# Designing a minibinder for a grass CRAL-TRIO protein

The target is a CRAL-TRIO domain-containing protein from Poaceae, possibly a single domain of it.

Target sequence: MSYPRSSKSDPTTKKQAAAAAVASEEQQAKMINEVRELLRPAEMPGFLTDSTVRRFLHARSWSAAQATKAVKETVKWRRQYRPDEIRWDDIPGREHEVKRAYIADYLDKDGRTVVVTVPAIKSQISAKEQVKLLVYTLESCTAGSENGQESVVWIADFRGWTLSSTPLAQSRQSMNIIQKHYPGLIAAAILFDPPKIFESFWKMLSYFIEPELEKKVKFVYTDNPESQRIMADMFDMEKLDSAFGGRSASGIDVAKYSERMRTGDQIRGLR

Starting minibinder: NEEKELTEEEMKKLSINELKEVLKNYEKFLKELEEERSSGDSSVSSDIEMARRRIRALRRVLREKLAQ

This is the structural model for those sequences.
């Protein structure tokens, strides 16, 4: 059990509080405009909303120069990879039959989308196709919400996970995509019930994780009361899947999930 | 950050099978990084050196455990 140090006059606490000061709405609007002035006119106006630009600024410590550089890299990636054009049916049907990665049908207490991944379930598709599924899922999470900031809670279910099931190279690639092209999307990443050997894997993976994302990571264990409080603080336990300690029936109907994804694809296509 | 690095002390706490799996993961990772550099991405050079250091340490610890 770690003992948090509490000090009334700790200079580090005052410095951290000052550094964590959130820019006023007026300052944020000014910096959003500054980024827009540094970009080529009209670059991807449907993608580069005020909300998107704000997320890039936040991820770059509100540096207009750094945010602009990051936006340019993402615009180039979006032109080449075309993430907004991926459809559910571009993913091989055999992967539809497994519940390895999905968007939950419930939200957290703050109305955030919940994404669930289950690393112990063997994927039925190649690493390249798994990246496509990841990107598809992230694009689906960004549709329709106007919360201008962090909008996803990620539950990674490590029950049954073994060290042999997770390639480091693929994990690095996934972290690069999330951190570089979807900055500010993840509000919390819950690592659910990992085995003790996971600590070694986490040290391998955390090398590639930026501090801003790392601080959002929460380790949750079913046999730990503090972990149970963390989940109850974040979720309405009447809606949370019983697999994660909630009181709602466990499971996603694969056919209904596929229909939900296809419906979302049709809506995105009208834009 | 030194706290993000798997130290030799931590490696010694792993079983032989766990060490083999960690080593296998790093060896595959190094191979993929070398392919990226061969395709013209010079930005991965520091990652390659990090992977090589960790593989050497993992092999050293594994050899010590196998000698017991």
């Amino acid at each position: 059990m770690s003992y948090p140090r509490s000090s009334k006059s700790d200079p580090t606490t005052k410095k951290q509080a000052a550094a964590a000061a959130v820019a006023s709405e007026e300052q944020q609007a000014k910096m959003i405009n500054e980024v827009r002035e540094l970009l080529r006119p009209a670059e991807m106006p449907g993608f580069l909303t005020d909300s998107t630009v704000r997320r890039f600024l936040h991820a770059r410590s509100w540096s207009a120069a750094q945010a602009t550089k990051a936006v340019k890299e993402t615009v180039k990636w979006r032109r080449q990879y075309r993430p907004d054009e991926i459809r559910w049916d571009d993913i091989p049907g055999r992967e539809h039959e497994v519940k390895r990665a999905y968007i939950a049908d419930y939200l957290d207490k703050d109305g955030r989308t919940v994404v669930v991944t289950v690393p112990a379930i063997k994927s039925q598709i190649s690493a390249k196709e798994q990246v496509k599924l990841l990107v598809y899922t992230l694009e689906s999470c960004t549709a329709g919400s106007e919360n201008g900031q962090e909008s996803v809670v990620w539950i990674a279910d490590f029950r049954g996970w073994t060290l042999s099931s997770t390639p480091l190279a693929q994990s690095r690639q996934s972290m690069n995509i999330i951190q570089k092209h979807y900055p500010g999307l993840i509000a919390a990443a819950i690592l659910f019930d990992p085995p003790k050997i996971f600590e070694s894997f986490w040290k391998m993976l955390s090398y590639f994780i930026e501090p801003e994302l790392e601080k959002k990571v929460k380790f949750v264990y079913t046999d730990n009361p503090e972990s149970q409080r963390i989940m109850a603080d974040m979720f309405d336990m009447e809606k949370l899947d019983s697999a994660f300690g909630g009181r709602s029936a466990s499971g996603i109907d694969v056919a209904k999930y596929s229909e939900r994804m296809r419906t979302g694809d049709q809506i995105r296509g009208l834009r | 950050n030194e706290e993000k690095e798997l130290t030799e002390e931590e490696m010694k706490k792993l079983s032989i099978n766990e060490l083999k799996e960690v080593l296998k993961n790093y060896e595959k990772f190094l191979k993929e990084l070398e392919e990226e550099r061969s395709s013209g991405d010079s930005s991965v050079s520091s990652d390659i050196e990090m992977a090589r250091r960790r593989i050497r340490a993992l092999r050293r610890v594994l050899r010590e455990k196998l000698a017991q």

All structures and binding outcomes here are computed predictions, not measurements.

## The first loop between helices and the helical faces

Binder L14, in the loop after helix 1, grazes target I197 and S200. What does the mutation L14I do?

Result: Predicted binding is about the same, so the starting sequence remains the working design. Isoleucine, similar in size and just as hydrophobic, grazes the same residues.

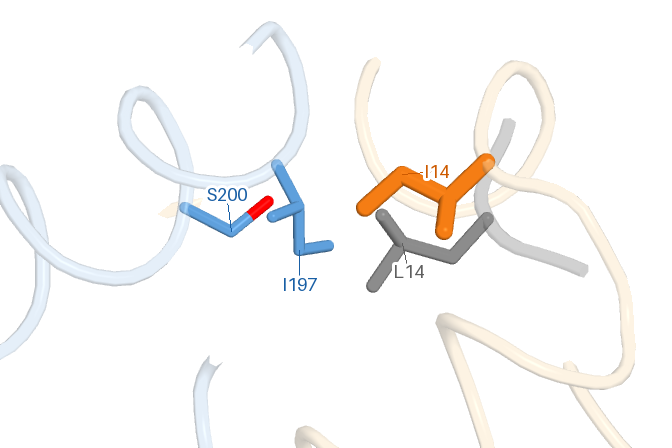
L14I beside target I197 and S200, with the old side chain gray, the new one orange and target residues blue. Each close-up shows one of several predicted models, with close polar atoms joined by dashes; the text counts only contacts that most of the models share.

Binder Y26, on helix 2, rests against target L168 and M204. How does Y26F compare?

Result: The candidate ranks about level and is not kept. Phenylalanine preserves both contacts, suggesting that the ring does the work in this pose.

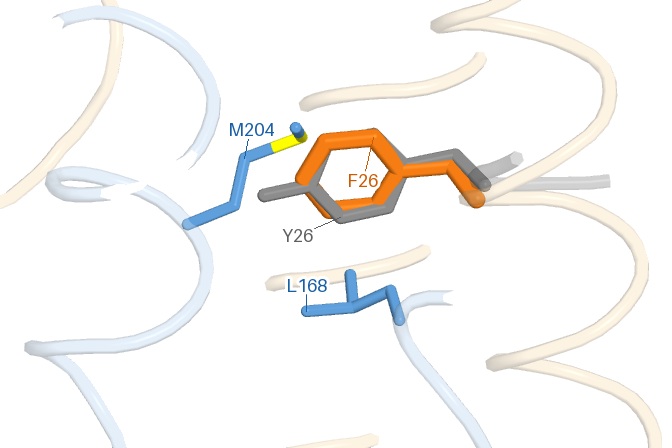
Y26F with target L168 and M204.

On helix 3, binder M50 lies against target Y207. What follows from M50E?

Result: The modelled interface deteriorates, and M50 stays. The candidate has no reliable predicted placement; a carboxylate is probably a poor substitute for a nonpolar chain beside an aromatic ring.

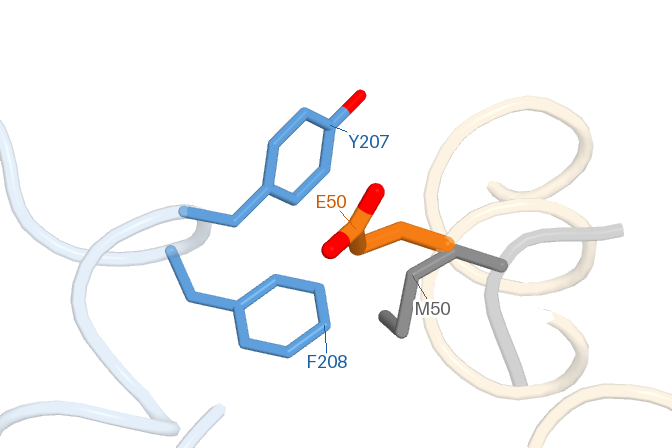
M50E with target Y207 and F208.

Binder L33, on helix 2, only brushes target R172. What happens with L33W?

Result: It ranks lower and is dropped. Its position on the target is uncertain, so contacts offer no explanation, though the bulky indole may not fit.

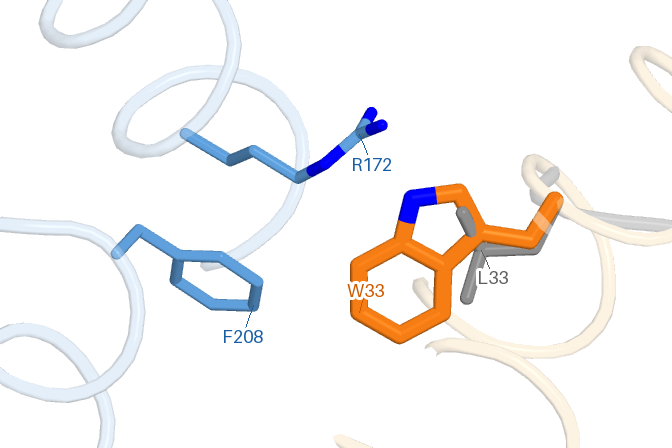
L33W laid onto the earlier design's pose, near target R172 and F208.

How does L14H affect the binder loop where leucine skims target I197 and S200?

Result: Predicted binding hardly moves, and leucine stays. Histidine leans on target I197 and hydrogen-bonds to S200, but these contacts bring no evident net benefit.

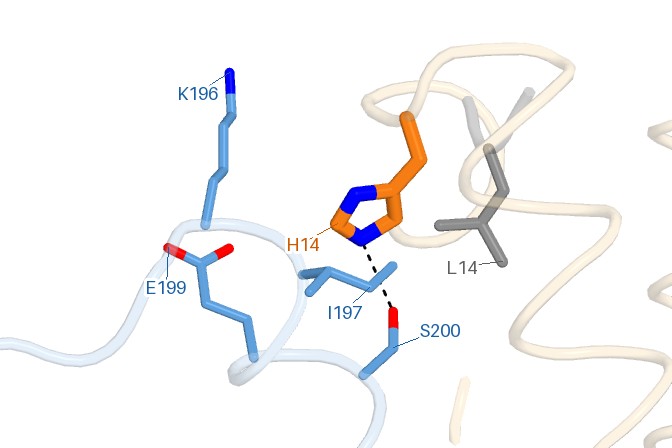
L14H among target K196, I197, E199 and S200.

## Around target R172, Y207 and F208

Binder D47, on helix 3, forms a salt bridge with target R172. What is the effect of D47A?

Result: The mutation is predicted to strengthen binding and enters the working design. Alanine sits against target Y207 and F208, while binder V22 gains contact with target I197 and S200. A small nonpolar group probably suits this aromatic patch well enough to outweigh the lost bridge.

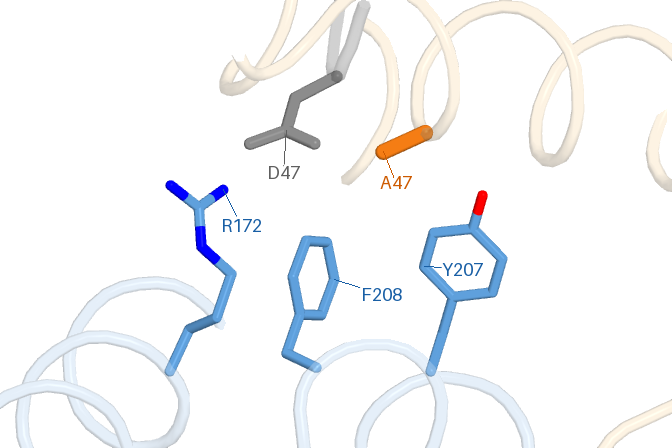
D47A with target R172, Y207 and F208.

Binder F29, on helix 2, now touches target L168, M204 and F208. How does F29N fare?

Result: The modelled interaction gets stronger, and N29 is carried forward. Asparagine keeps target L168 and M204 but gives up F208. Binder Y26 gains contact with target S200 and binder M50 with target M204, although binder A47 loses target Y207. Removing the ring may let the helices settle more favorably.

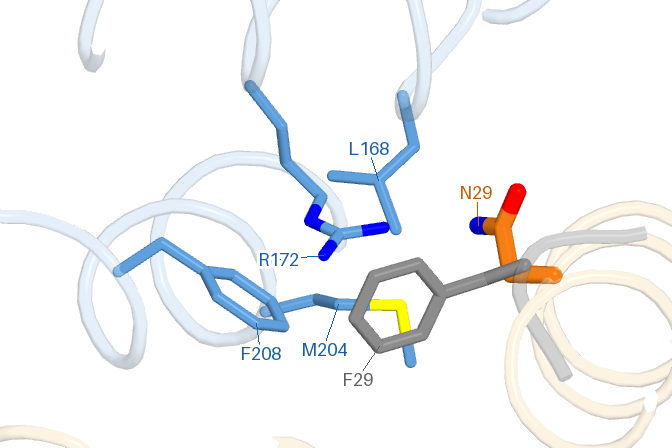
F29N with target L168, R172, M204 and F208.

Binder S46, on helix 3, makes glancing contact with target Y207. Does S46N change anything?

Result: The ranking is essentially unchanged, and serine stays. Asparagine finds no lasting partner, so serine's light touch probably contributes little.

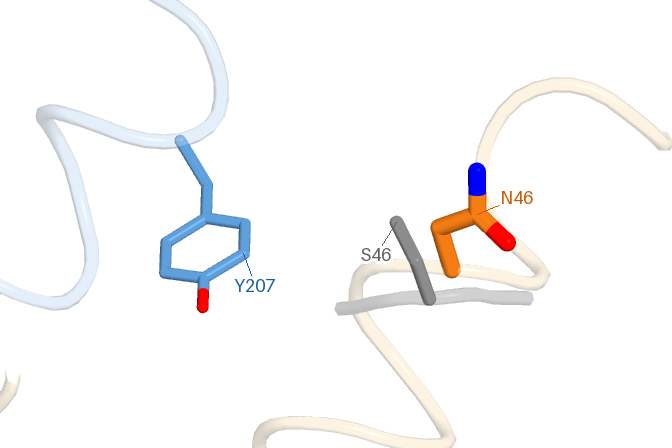
S46N near target Y207.

## Along the target helix from K196 to F208

In the working design, binder L14 lies against target K196. What does L14Y do?

Result: Predicted binding is stronger, and Y14 is adopted. Tyrosine retains target K196 and adds a hydrogen bond to E199, which binder L6 now also touches. Its reach and hydroxyl may supply what isoleucine and histidine could not, though those were tried in an earlier design.

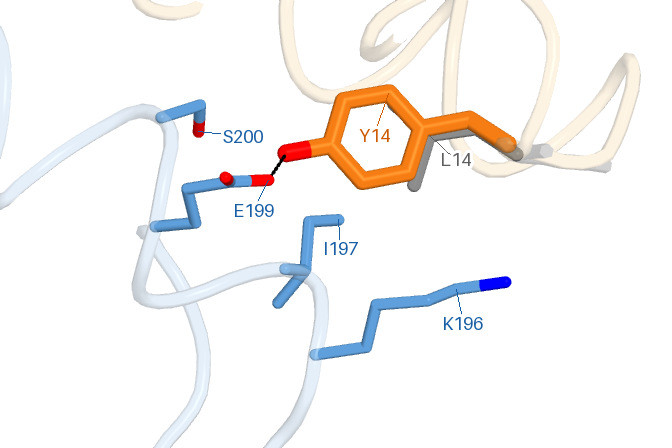
L14Y among target K196, I197, E199 and S200.

Binder E10, on helix 1, forms a salt bridge with target K203 but lies near the like charge of target E199. How does E10Q compare?

Result: The candidate ranks about the same and is set aside. Glutamine rests against target E199 and hydrogen-bonds to it. Relief from repulsion may roughly offset the lost salt bridge.

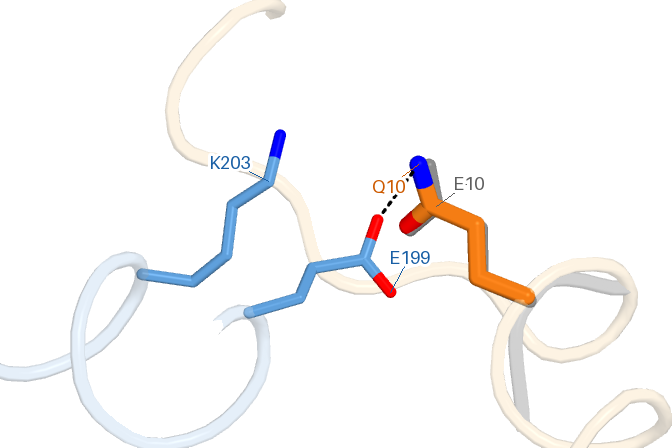
E10Q with target E199 and K203.

What about E10Q/S46D/R54N/A57M together? Binder E10 sits by target E199 and K203. On helix 3, binder S46 skims target Y207, binder R54 touches target K203 and hydrogen-bonds to its backbone, and binder A57 has no persistent partner.

Result: The modelled interface improves, and all four mutations join the working design. Binder Q10 hydrogen-bonds to target E199 and binder D46 lies against target Y207, while binder N54 and M57 make no stable contact. Binder V44 reaches target F208. The binder's backbone hydrogen bonds also shift: E3 and K4 gain them with target K203 and Y207, while E5 and K13 lose theirs with target K203 and K196. No single mutation can be credited, and E10Q alone made no clear difference.

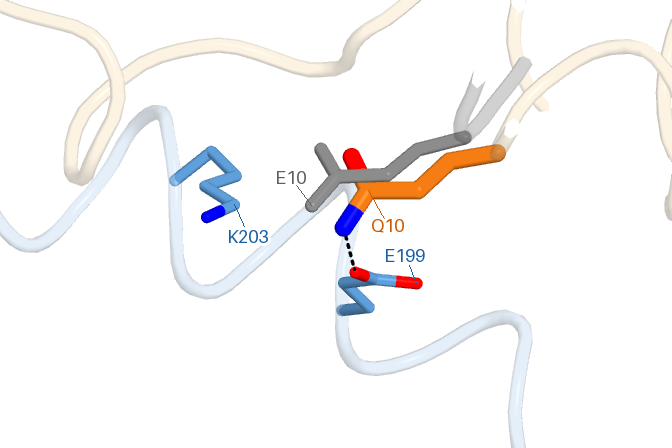
E10Q, one of the combined mutations, with target E199 and K203.

Binder Y26 now lies against target S200 and M204 and hydrogen-bonds to the S200 backbone. What happens with Y26D?

Result: Predicted binding is much weaker, so tyrosine stays. Aspartate only grazes target M204, and binder K4 loses its backbone bond to target Y207. Since phenylalanine was tolerated earlier, the likely cause is trading an aromatic ring for a short, charged group.

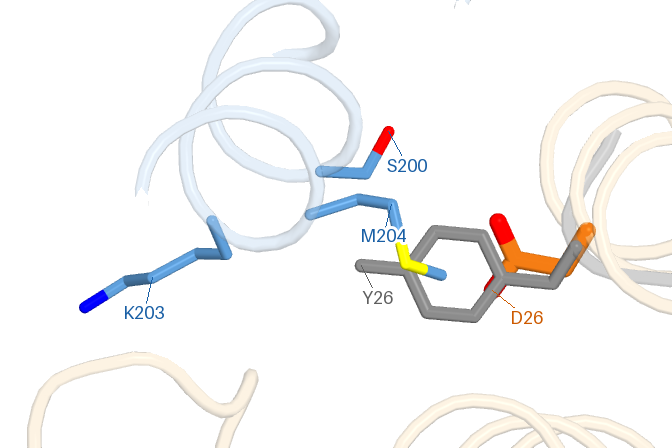
Y26D with target S200, K203 and M204.

Binder A47 sits against target Y207 and F208. How does A47P fare?

Result: The modelled interaction holds steady, and alanine is retained. Proline touches both rings too, consistent with a preference for compact nonpolar groups.

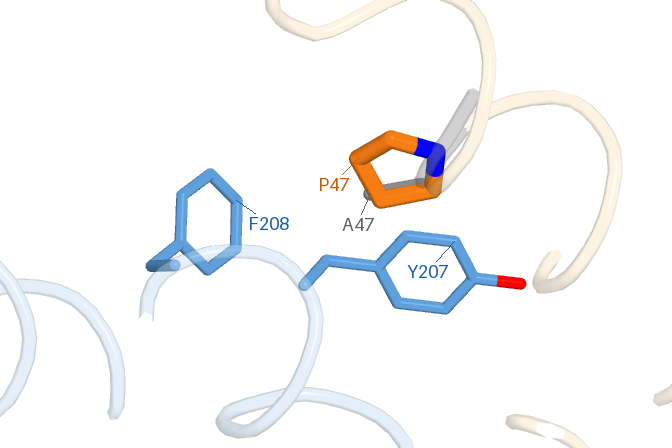
A47P against target Y207 and F208.

Binder L33 lightly touches target R172, M204 and F208. What comes of L33M?

Result: It ranks about level and is not adopted. Methionine makes firmer contact with target F208, but binder A51 loses target M204. A flexible chain may fit where rigid tryptophan, in the starting design, apparently did not.

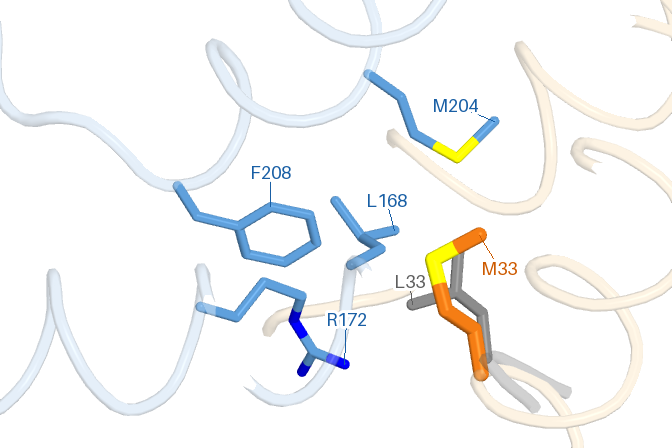
L33M with target L168, R172, M204 and F208.

## The binder's N-terminal loop and the near end of helix 2

Binder E3 hydrogen-bonds through its backbone to target K203. What does E3D do?

Result: Predicted binding is little changed, and E3 stays. The bond persists, as expected for one that does not use the side chain.

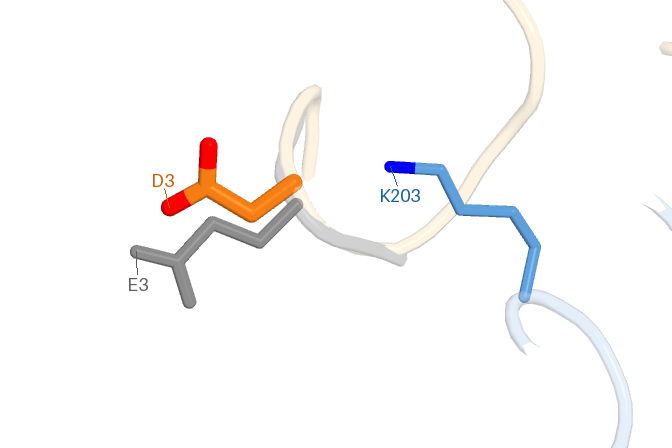
E3D beside target K203.

In the same loop, binder L6 nestles against target E199, S200 and K203. What is the effect of L6E?

Result: The candidate ranks far lower and is discarded. Glutamate forms a salt bridge with target K196 but abandons leucine's contacts, and binder E3 and K4 lose their hydrogen bonds to target K203, S206 and Y207. Leucine probably anchors the whole loop.

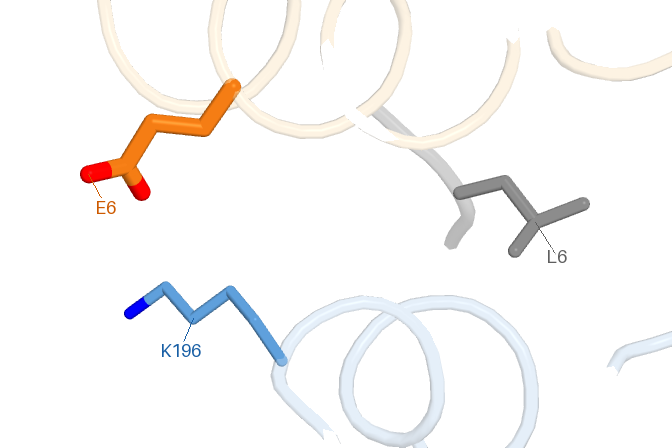
L6E near target K196, with the old binder laid onto the new pose.

Binder E2 has no regular contact with the target. How does E2S compare?

Result: The modelled interface is much the same, and E2 is retained. Serine merely brushes target K203, so this position seems peripheral.

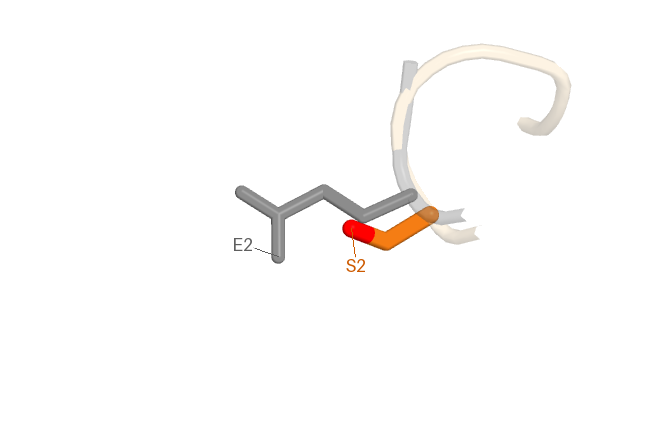
E2S, with no target residue close enough to be drawn.

Binder E21, on helix 2, grazes target L163 and I197. What follows from E21D?

Result: There is no clear change in predicted binding, and the mutation is not kept. Aspartate grazes the same residues, suggesting that chain length matters little here.

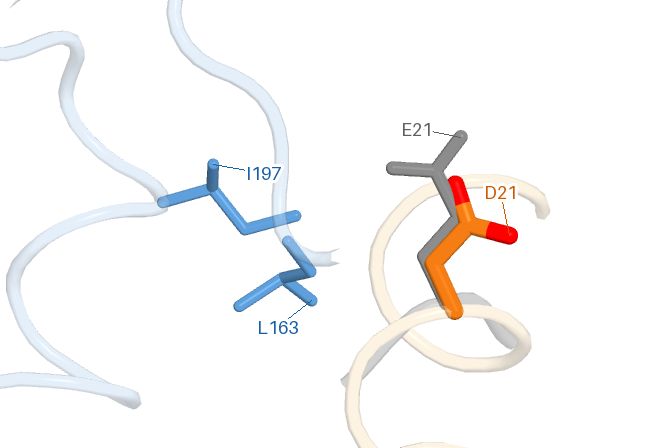
E21D with target L163 and I197.

## What this target wants from a binder

The best design carries E10Q/L14Y/F29N/S46D/D47A/R54N/A57M. It ranks far higher than the start, and its interface is predicted with confidence.

Final minibinder: NEEKELTEEQMKKYSINELKEVLKNYEKNLKELEEERSSGDSSVSDAIEMARRNIRMLRRVLREKLAQ

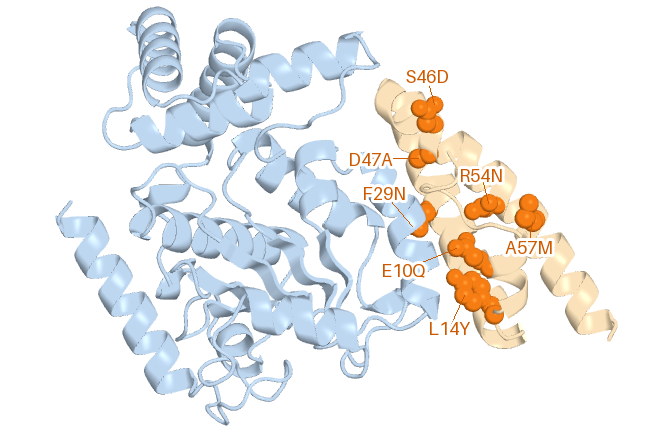
The final complex, with the target pale blue, the binder pale orange and side chains that differ from the start as orange spheres.

The predictions favor a binder that covers the target's helical surface from K196 to F208 with mostly nonpolar contacts. At binder position 6 they favor leucine, which appears to hold the neighboring backbone against target K203 and Y207. Binder position 26 calls for an aromatic ring over target M204. Facing target Y207 and F208, binder position 47 does well with alanine or proline, alongside methionine at 50.

Polar groups have their places too. The predictions favor tyrosine at binder position 14, reaching target K196 and E199, and asparagine over phenylalanine at 29, beside target L168. Binder E18 and V22 cover target I197, and binder E36 pairs with target R172, though none of these was varied. Binder Q10, D46, N54 and M57 are supported only as a set, while positions 2, 3 and 21 tolerate the modest changes tried.

The predictions disfavor acidic side chains at binder positions 6, 26, 47 and 50, and tryptophan at 33. At both 6 and 47, a nonpolar contact is predicted to serve binding better than a salt bridge.